# Fitting a helical minibinder to antileukoproteinase

How does a helix grip a surface made mostly of loops? This site on pig antileukoproteinase mixes exposed methionines, valines and a tyrosine with backbone groups that need hydrogen-bond partners. A binder has to cover the greasy parts without stranding the polar ones.

Our target: AENALKGGACPPRKIVQCLRYEKPKCTSDWQCPDKKKCCRDTCAIKCLNPVAITNPVKVKPGKCPVVYGQCMMLNPPNHCKTDSQCLGDLKCCKSMCGKVCLTPVKA

Our starting minibinder, 91 residues long: SLSEAEQIAEQFLVQIAQMAGTGNVMLGKKYADNFVKVLKKNGFIELKYLKAIEKYLERNLKKLDKKKDSYLFAMVKEMIRRIRRLIKKAQ

Backbone model:
């Protein structure tokens, strides 16, 4: 089996000068329970909760269509937040009722 | 344009799906009235647009199971009925 990394990133650590380093409590993410990752934490290596990887979200080509009507629901739900949540070439667009996956309009 | 007419139909179909998924229910006649009102406001009541909308709606109706998707089926069928009436008047 591979020593695959768990999702997320190790929390940022401060740059400090250590007099002594603690004995590592792990050598791979697999030695950590649940979702925890094996991370450097100042003068130690131990299992820490991951933080989000901050990458730009990809936007699919095309434009969202113009909204033509009014919502007929109270407090309409959003069905997506980003284009990547939509199947195929569909984009996450403001619709009559919240955000939904719609067919893009060509530029 | 023809694509704009189909965009209106798509947006109204998406709203029906949202209403079914959240338990919101509206009478088919009232929903169809609003659909036609939006078509009229945007100038999509000419025969070419109506035929394109009818075809679009029929393709989507075929994807629905009358028993499992009873609300969606009824709503789309009412939209088609209203479009067919408009086509008859436009001929």
């Amino acid at each position: 089996a591979e020593n695959a990394l768990k999702g997320g990133a190790c929390p940022p650590r401060k740059i400090v000068q250590c007099l002594r380093y603690e004995k590592p409590k792990c050598t791979s993410d697999w030695q950590c329970p649940d979702k925890k990752k094996c991370c450097r934490d100042t003068c130690a290596i131990k299992c820490l909760n991951p933080v989000a990887i901050t990458n730009p979200v990809k936007v699919k080509p095309g434009k969202c269509p113009v909204v033509y009507g009014q919502c007929m629901m109270l407090n309409p739900p959003n069905h997506c937040k980003t284009d990547s949540q939509c199947l195929g070439d569909l984009k996450c667009c403001k619709s009559m009722c919240g955000k939904v996956c719609l067919t893009p309009v060509k530029a | 344009s023809l694509s704009e007419a189909e965009q209106i139909a798509e947006q109204f179909l998406v709203q029906i799906a949202q209403m079914a998924g959240t338990g919101n229910v509206m009478l088919g006649k009232k929903y169809a009235d609003n659909f036609v009102k939006v078509l009229k406001k945007n100038g999509f009541i000419e025969l070419k647009y109506l035929k394109a909308i009818e075809k679009y709606l029929e393709r989507n109706l075929k994807k629905l199971d009358k028993k499992k998707d009873s609300y969606l089926f009824a709503m789309v069928k009412e939209m088609i009925r209203r479009i067919r009436r408009l086509i008859k008047k436009a001929q």

Structures and binding effects here are all computed, and experiments might tell a different story. Each variant makes swaps in the reference, the best binder so far.

## Gln7→Met, Glu10→Gln and Asn42→Tyr

On the binder's first helix, Gln7 touches target Pro65 and Val105, while Glu10 touches target Leu102 and hydrogen-bonds to Thr103. On its second helix, Asn42 meets target Tyr68.

Predicted binding is reduced. No reliable pose emerges, so we cannot single out a cause.

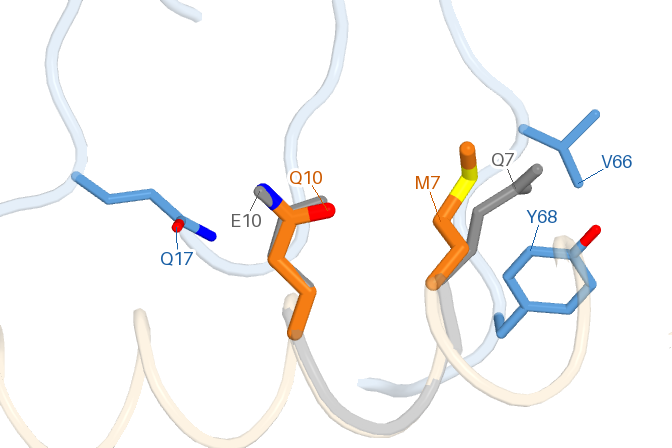
Gln7→Met and Glu10→Gln, with old side chains gray, new ones orange, and target Gln17, Val66 and Tyr68 blue. Only one of the repeated predictions is pictured each time, with dashes for its possible hydrogen bonds; the text follows the consensus of the predictions, so the two can differ.

## Gln11→Ile, Gln18→Leu and Val38→Ile

Binder Gln11 hydrogen-bonds to the target backbone at Val66 and Tyr68. Binder Gln18 does so at Cys97 and touches target Met73, His79 and Val100. Binder Val38, on the second helix, contacts target Tyr68.

This is a far poorer predicted binder, and its placement is uncertain. Trading amides for hydrocarbons may leave backbone groups without partners.

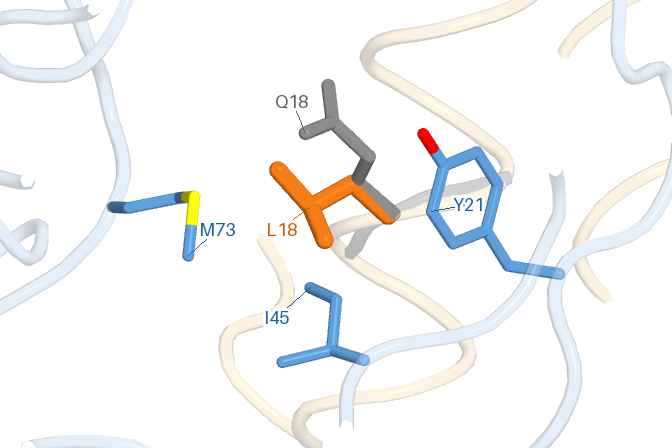
Gln18→Leu, with target Tyr21, Ile45 and Met73.

## Glu10→Tyr, Thr22→Met and Asn34→Phe

Binder Glu10 sits against target Leu102 and Thr103, binder Thr22 against target Pro77, and binder Asn34 against target Met72.

The predicted effect is negative. All three side chains grow, but without a trustworthy pose, crowding is only a guess.

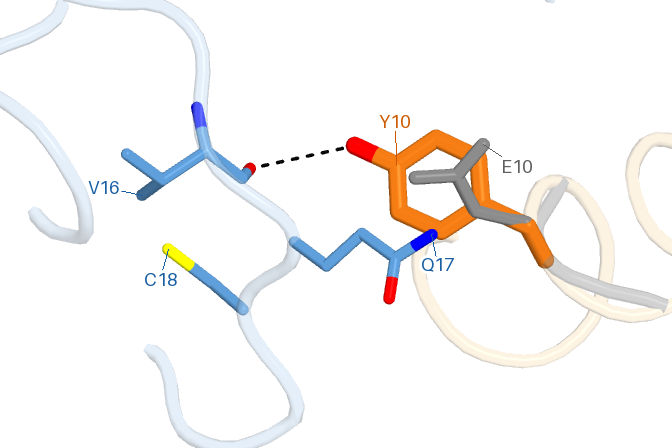
Glu10→Tyr, with target Val16, Gln17 and Cys18.

## Glu10→Phe, Gln11→Met and Gln18→Glu

All three original residues hydrogen-bond to the target backbone: Glu10 to Thr103, Gln11 to Val66 and Tyr68, and Gln18 to Cys97.

We expect a much weaker binder. The pose is unresolved, though it may matter that none of the replacements normally donates a side-chain hydrogen bond.

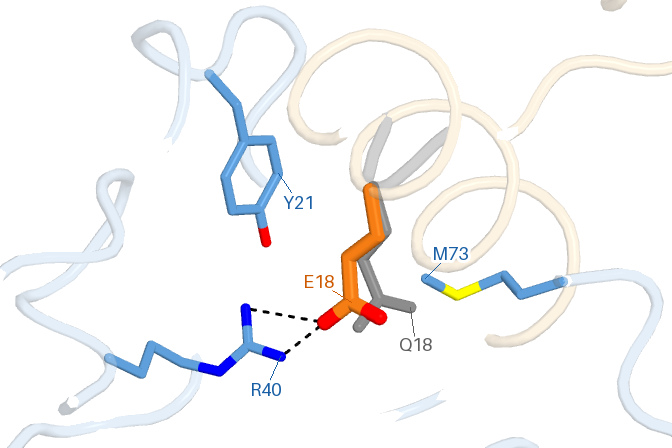
Gln18→Glu, with target Tyr21, Arg40 and Met73.

## Glu10→Tyr, Gln11→Met and Asn24→Gln

Again we replace binder Glu10 and Gln11, with their bonds to the target backbone. Joining them is Asn24, a binder loop residue resting on target Met73.

Predicted binding is greatly improved, and this becomes the reference.

The binder shifts. Its Tyr10 lies against target Pro65 and Leu102 and hydrogen-bonds to the backbone of Glu2 and Asn3. Its Met11 settles among target Pro65, Ser95, Met96 and Leu102. Its Gln24 keeps target Met73 and bonds to the backbone of Leu74. Elsewhere, binder Gln7 gains a bond to the backbone of target Val66, and binder Ala17 and Gln18 reach target Trp30, with Gln18 leaving target His79.

The likely gain is nonpolar burial combined with fresh hydrogen bonds. Notice that Tyr10 and Met11 each appeared in a poorer variant, so the combination seems to matter.

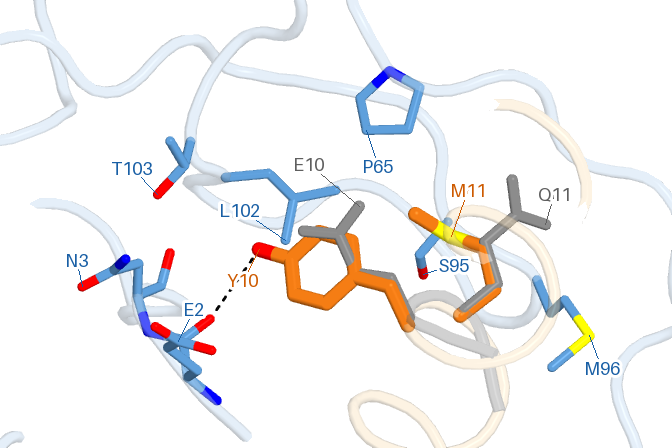
Gln11→Met and Glu10→Tyr, with target Glu2, Asn3, Pro65, Ser95, Met96, Leu102 and Thr103.

## Ile8→Val

Ile8, on the binder's first helix, leans on target Tyr68. Valine is one carbon smaller.

The result is a better predicted binder, and we carry it forward. Val8 keeps the contact, and binder Phe44 now joins it on target Tyr68. Perhaps the smaller branch lets that ring settle between them.

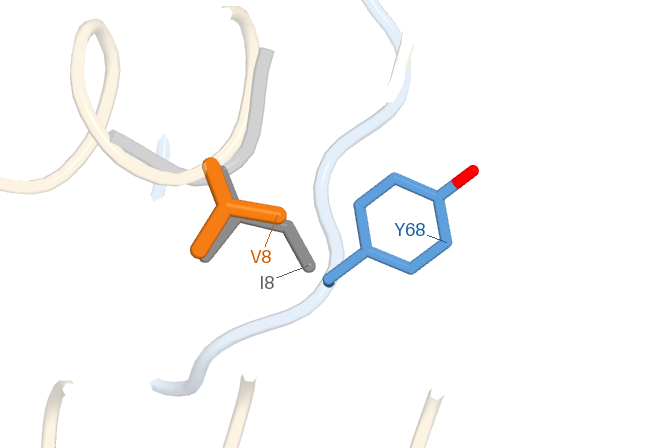
Ile8→Val, with target Tyr68.

## Asp69→Asn

Asp69, in a binder loop, hydrogen-bonds to target Gln31. The swap keeps its size and removes its charge.

The predicted effect is positive, so Asn69 joins the reference. Yet it only grazes target Thr27 and Gln31, and the contacts do not explain the gain. A neutral amide may be cheaper to shield from water.

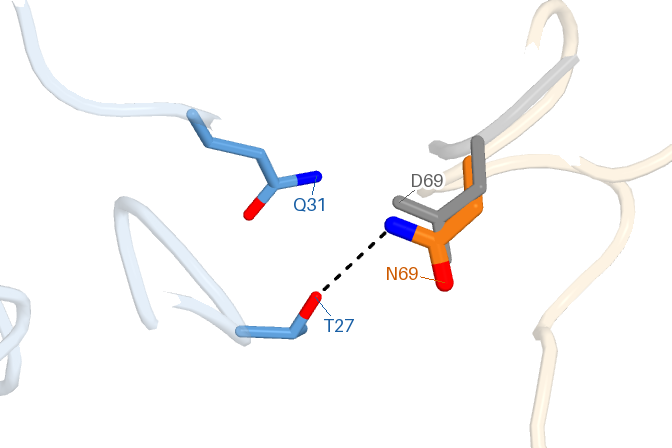
Asp69→Asn, with target Thr27 and Gln31.

## Tyr10→Arg

Binder Tyr10 now touches target Glu2, Asn3, Pro65 and Leu102, and bonds to the backbone of Asn3 and Thr103.

Predicted binding is sharply reduced. Arginine keeps those bonds but leaves target Pro65 and Glu2, while binder Ser1 and Gln7 lose their bonds to the target backbone. A flexible, charged chain probably fits this nonpolar patch less well than a ring.

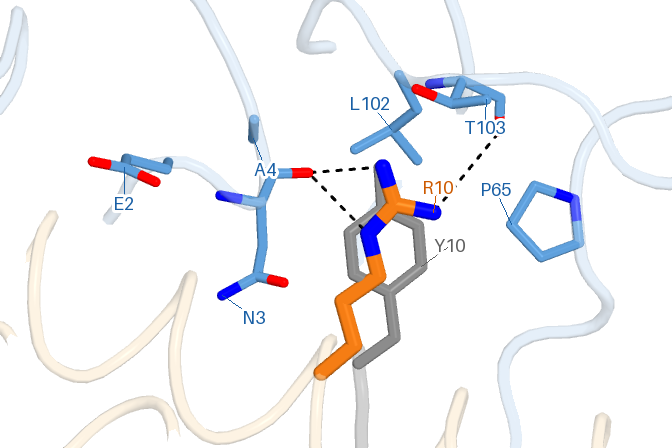
Tyr10→Arg, with target Glu2, Asn3, Ala4, Pro65, Leu102 and Thr103.

## Ser1→Trp, Glu4→Met and Tyr31→Ile

Binder Ser1 hydrogen-bonds to the backbone of target Lys106. Binder Glu4 skims target Tyr68, and binder Tyr31 rests on target Met72.

This variant is expected to bind much more weakly. In a shifted pose, Trp1 meets target Asp89, Thr103 and Pro104, Met4 finds target Pro65, and Ile31 keeps target Met72. Binder Gln7 abandons target Pro65, Val66 and Val105 for Thr103. The new packing may pull the helix from a better seat.

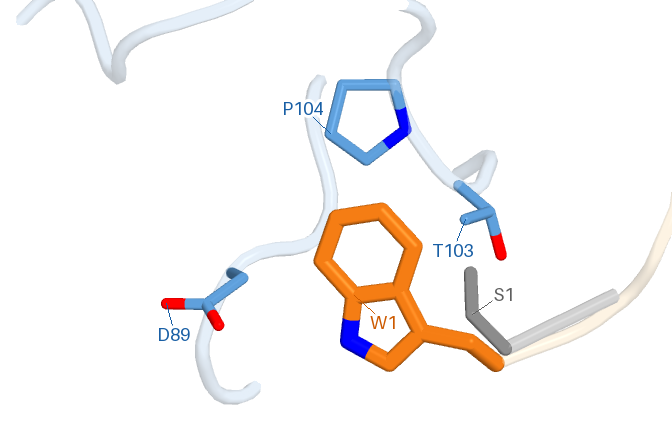
Ser1→Trp, with target Asp89, Thr103 and Pro104.

## Leu2→Arg

Leu2, just ahead of the binder's first helix, touches target Glu2. Arginine brings a positive charge near that acid.

The predicted effect is strongly negative. Arg2 finds no lasting partner. Binder Tyr10 trades target Pro65 for Ala4, and binder Ser1 loses its bond to target Lys106. Leucine may help hold this end in place, and a nearby opposite charge does not guarantee a salt bridge.

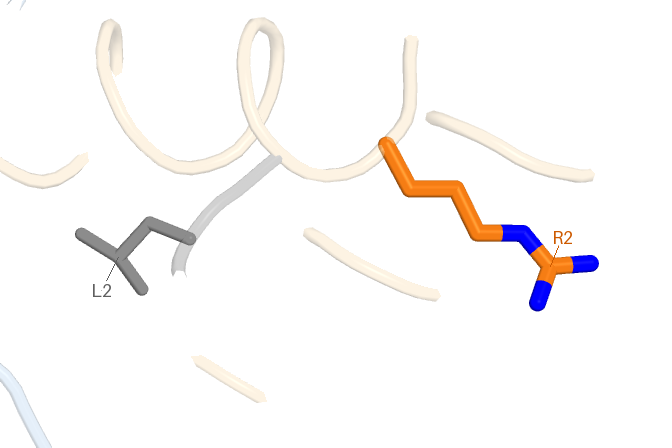
Leu2→Arg, with no target residue near enough to draw.

## Val38→Met

On the binder's second helix, Val38 contacts target Tyr68 and Gly69.

Methionine makes a poorer predicted binder. It touches the same residues, so the contacts offer no explanation. Ordering a longer side chain may carry a cost without any return.

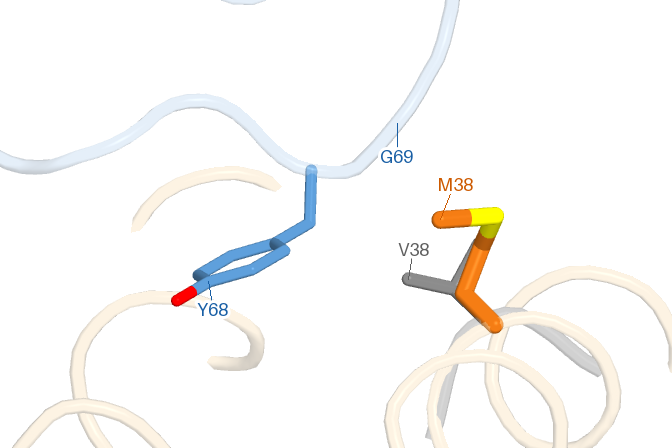
Val38→Met, with target Tyr68 and Gly69.

## Met11→Gln, Val14→Asp and Gln15→Ala

Midway along the first helix, binder Met11 contacts target Pro65, Val67, Ser95, Met96 and Leu102, and binder Val14 touches target Ala4 and Leu102. Binder Gln15 lies against target Met72, Met96 and Cys97, bonding to the Met72 backbone.

Predicted binding is greatly reduced. The pose moves: Gln11 regains its original backbone bonds, Asp14 forms salt bridges with target Arg20 and Arg40, and Ala15 retains only target Met96. The new polar contacts apparently cannot repay the lost packing, though we cannot separate the swaps.

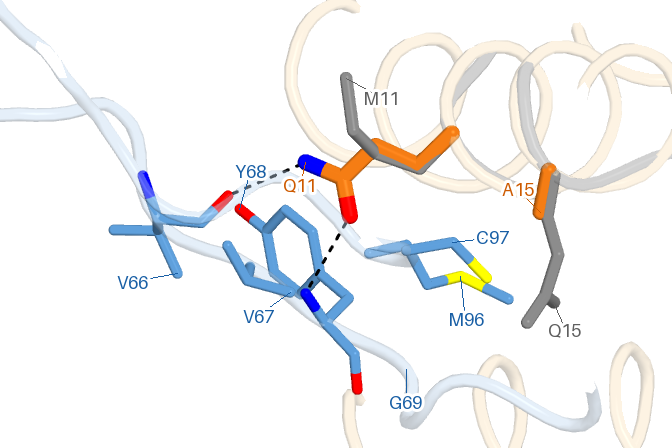
Met11→Gln and Gln15→Ala, with target Val66, Val67, Tyr68, Gly69, Met96 and Cys97.

## Gln15→Asp

Now we change only binder Gln15, which bonds to the backbone of target Met72 and also touches Met96 and Cys97.

A far weaker binder is predicted, with no dependable pose. Aspartate is shorter, charged and lacks the amide donor, so it probably suits this methionine-lined spot poorly.

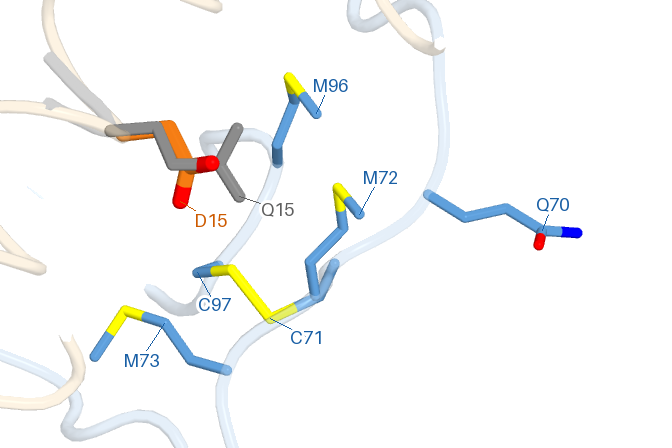
Gln15→Asp, with target Gln70, Cys71, Met72, Met73, Met96 and Cys97.

## Tyr10→Glu

Binder Tyr10 bridges the target's amino terminus and its Pro65, Leu102 and Thr103. This swap restores the starting residue.

The predicted effect is large and negative. Glu10 bonds to the backbone of target Glu2, Asn3 and Ala4 but leaves Pro65 and Leu102. As with arginine, binder Ser1 and Gln7 lose their bonds to the target backbone. In this pose, the ring's packing seems worth more than extra hydrogen bonding.

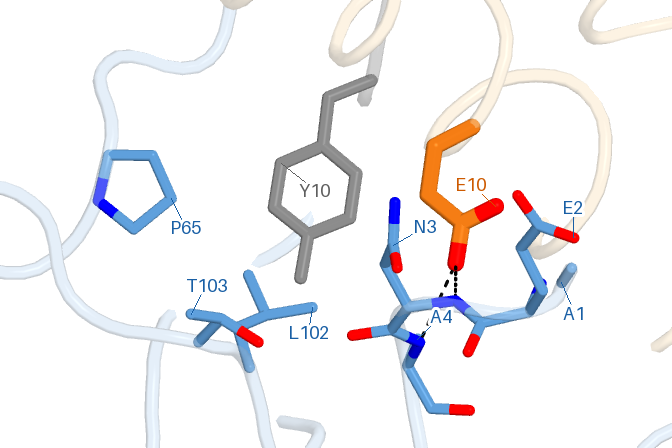
Tyr10→Glu, with target Ala1, Glu2, Asn3, Ala4, Pro65, Leu102 and Thr103.

## What this target wants

The best design carries Ile8→Val, Glu10→Tyr, Gln11→Met, Asn24→Gln and Asp69→Asn. It is a far better predicted binder than the start, with a confidently modelled interface.

Its sequence: SLSEAEQVAYMFLVQIAQMAGTGQVMLGKKYADNFVKVLKKNGFIELKYLKAIEKYLERNLKKLDKKKNSYLFAMVKEMIRRIRRLIKKAQ

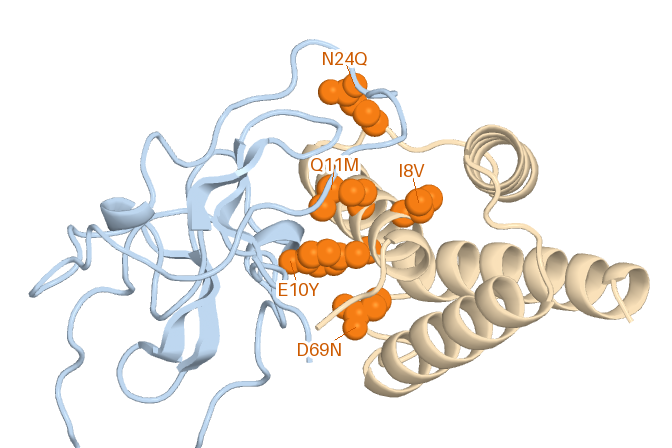
The final complex, with the target pale blue, the binder pale orange and side chains changed from the start as orange spheres.

The predictions favor a first helix that pairs nonpolar packing with hydrogen bonds to the target backbone. Binder Tyr10, Met11 and Val14 cover the patch around target Pro65, Met96 and Leu102. Neutral glutamines at binder positions 7, 15, 18 and 24 reach the backbone of the target's loops. Among these residues, single swaps support Tyr10 and Gln15 directly, while the rest are inferred from contacts and combined swaps.

Around the edges, the predictions favor compact valines at binder positions 8 and 38 beside target Tyr68, leucine at binder position 2, and neutral asparagine at 69. They disfavor the charged replacements tried at 2, 10 and 15, a longer chain at 38, and changes that buy new contacts by unseating the start of the first helix.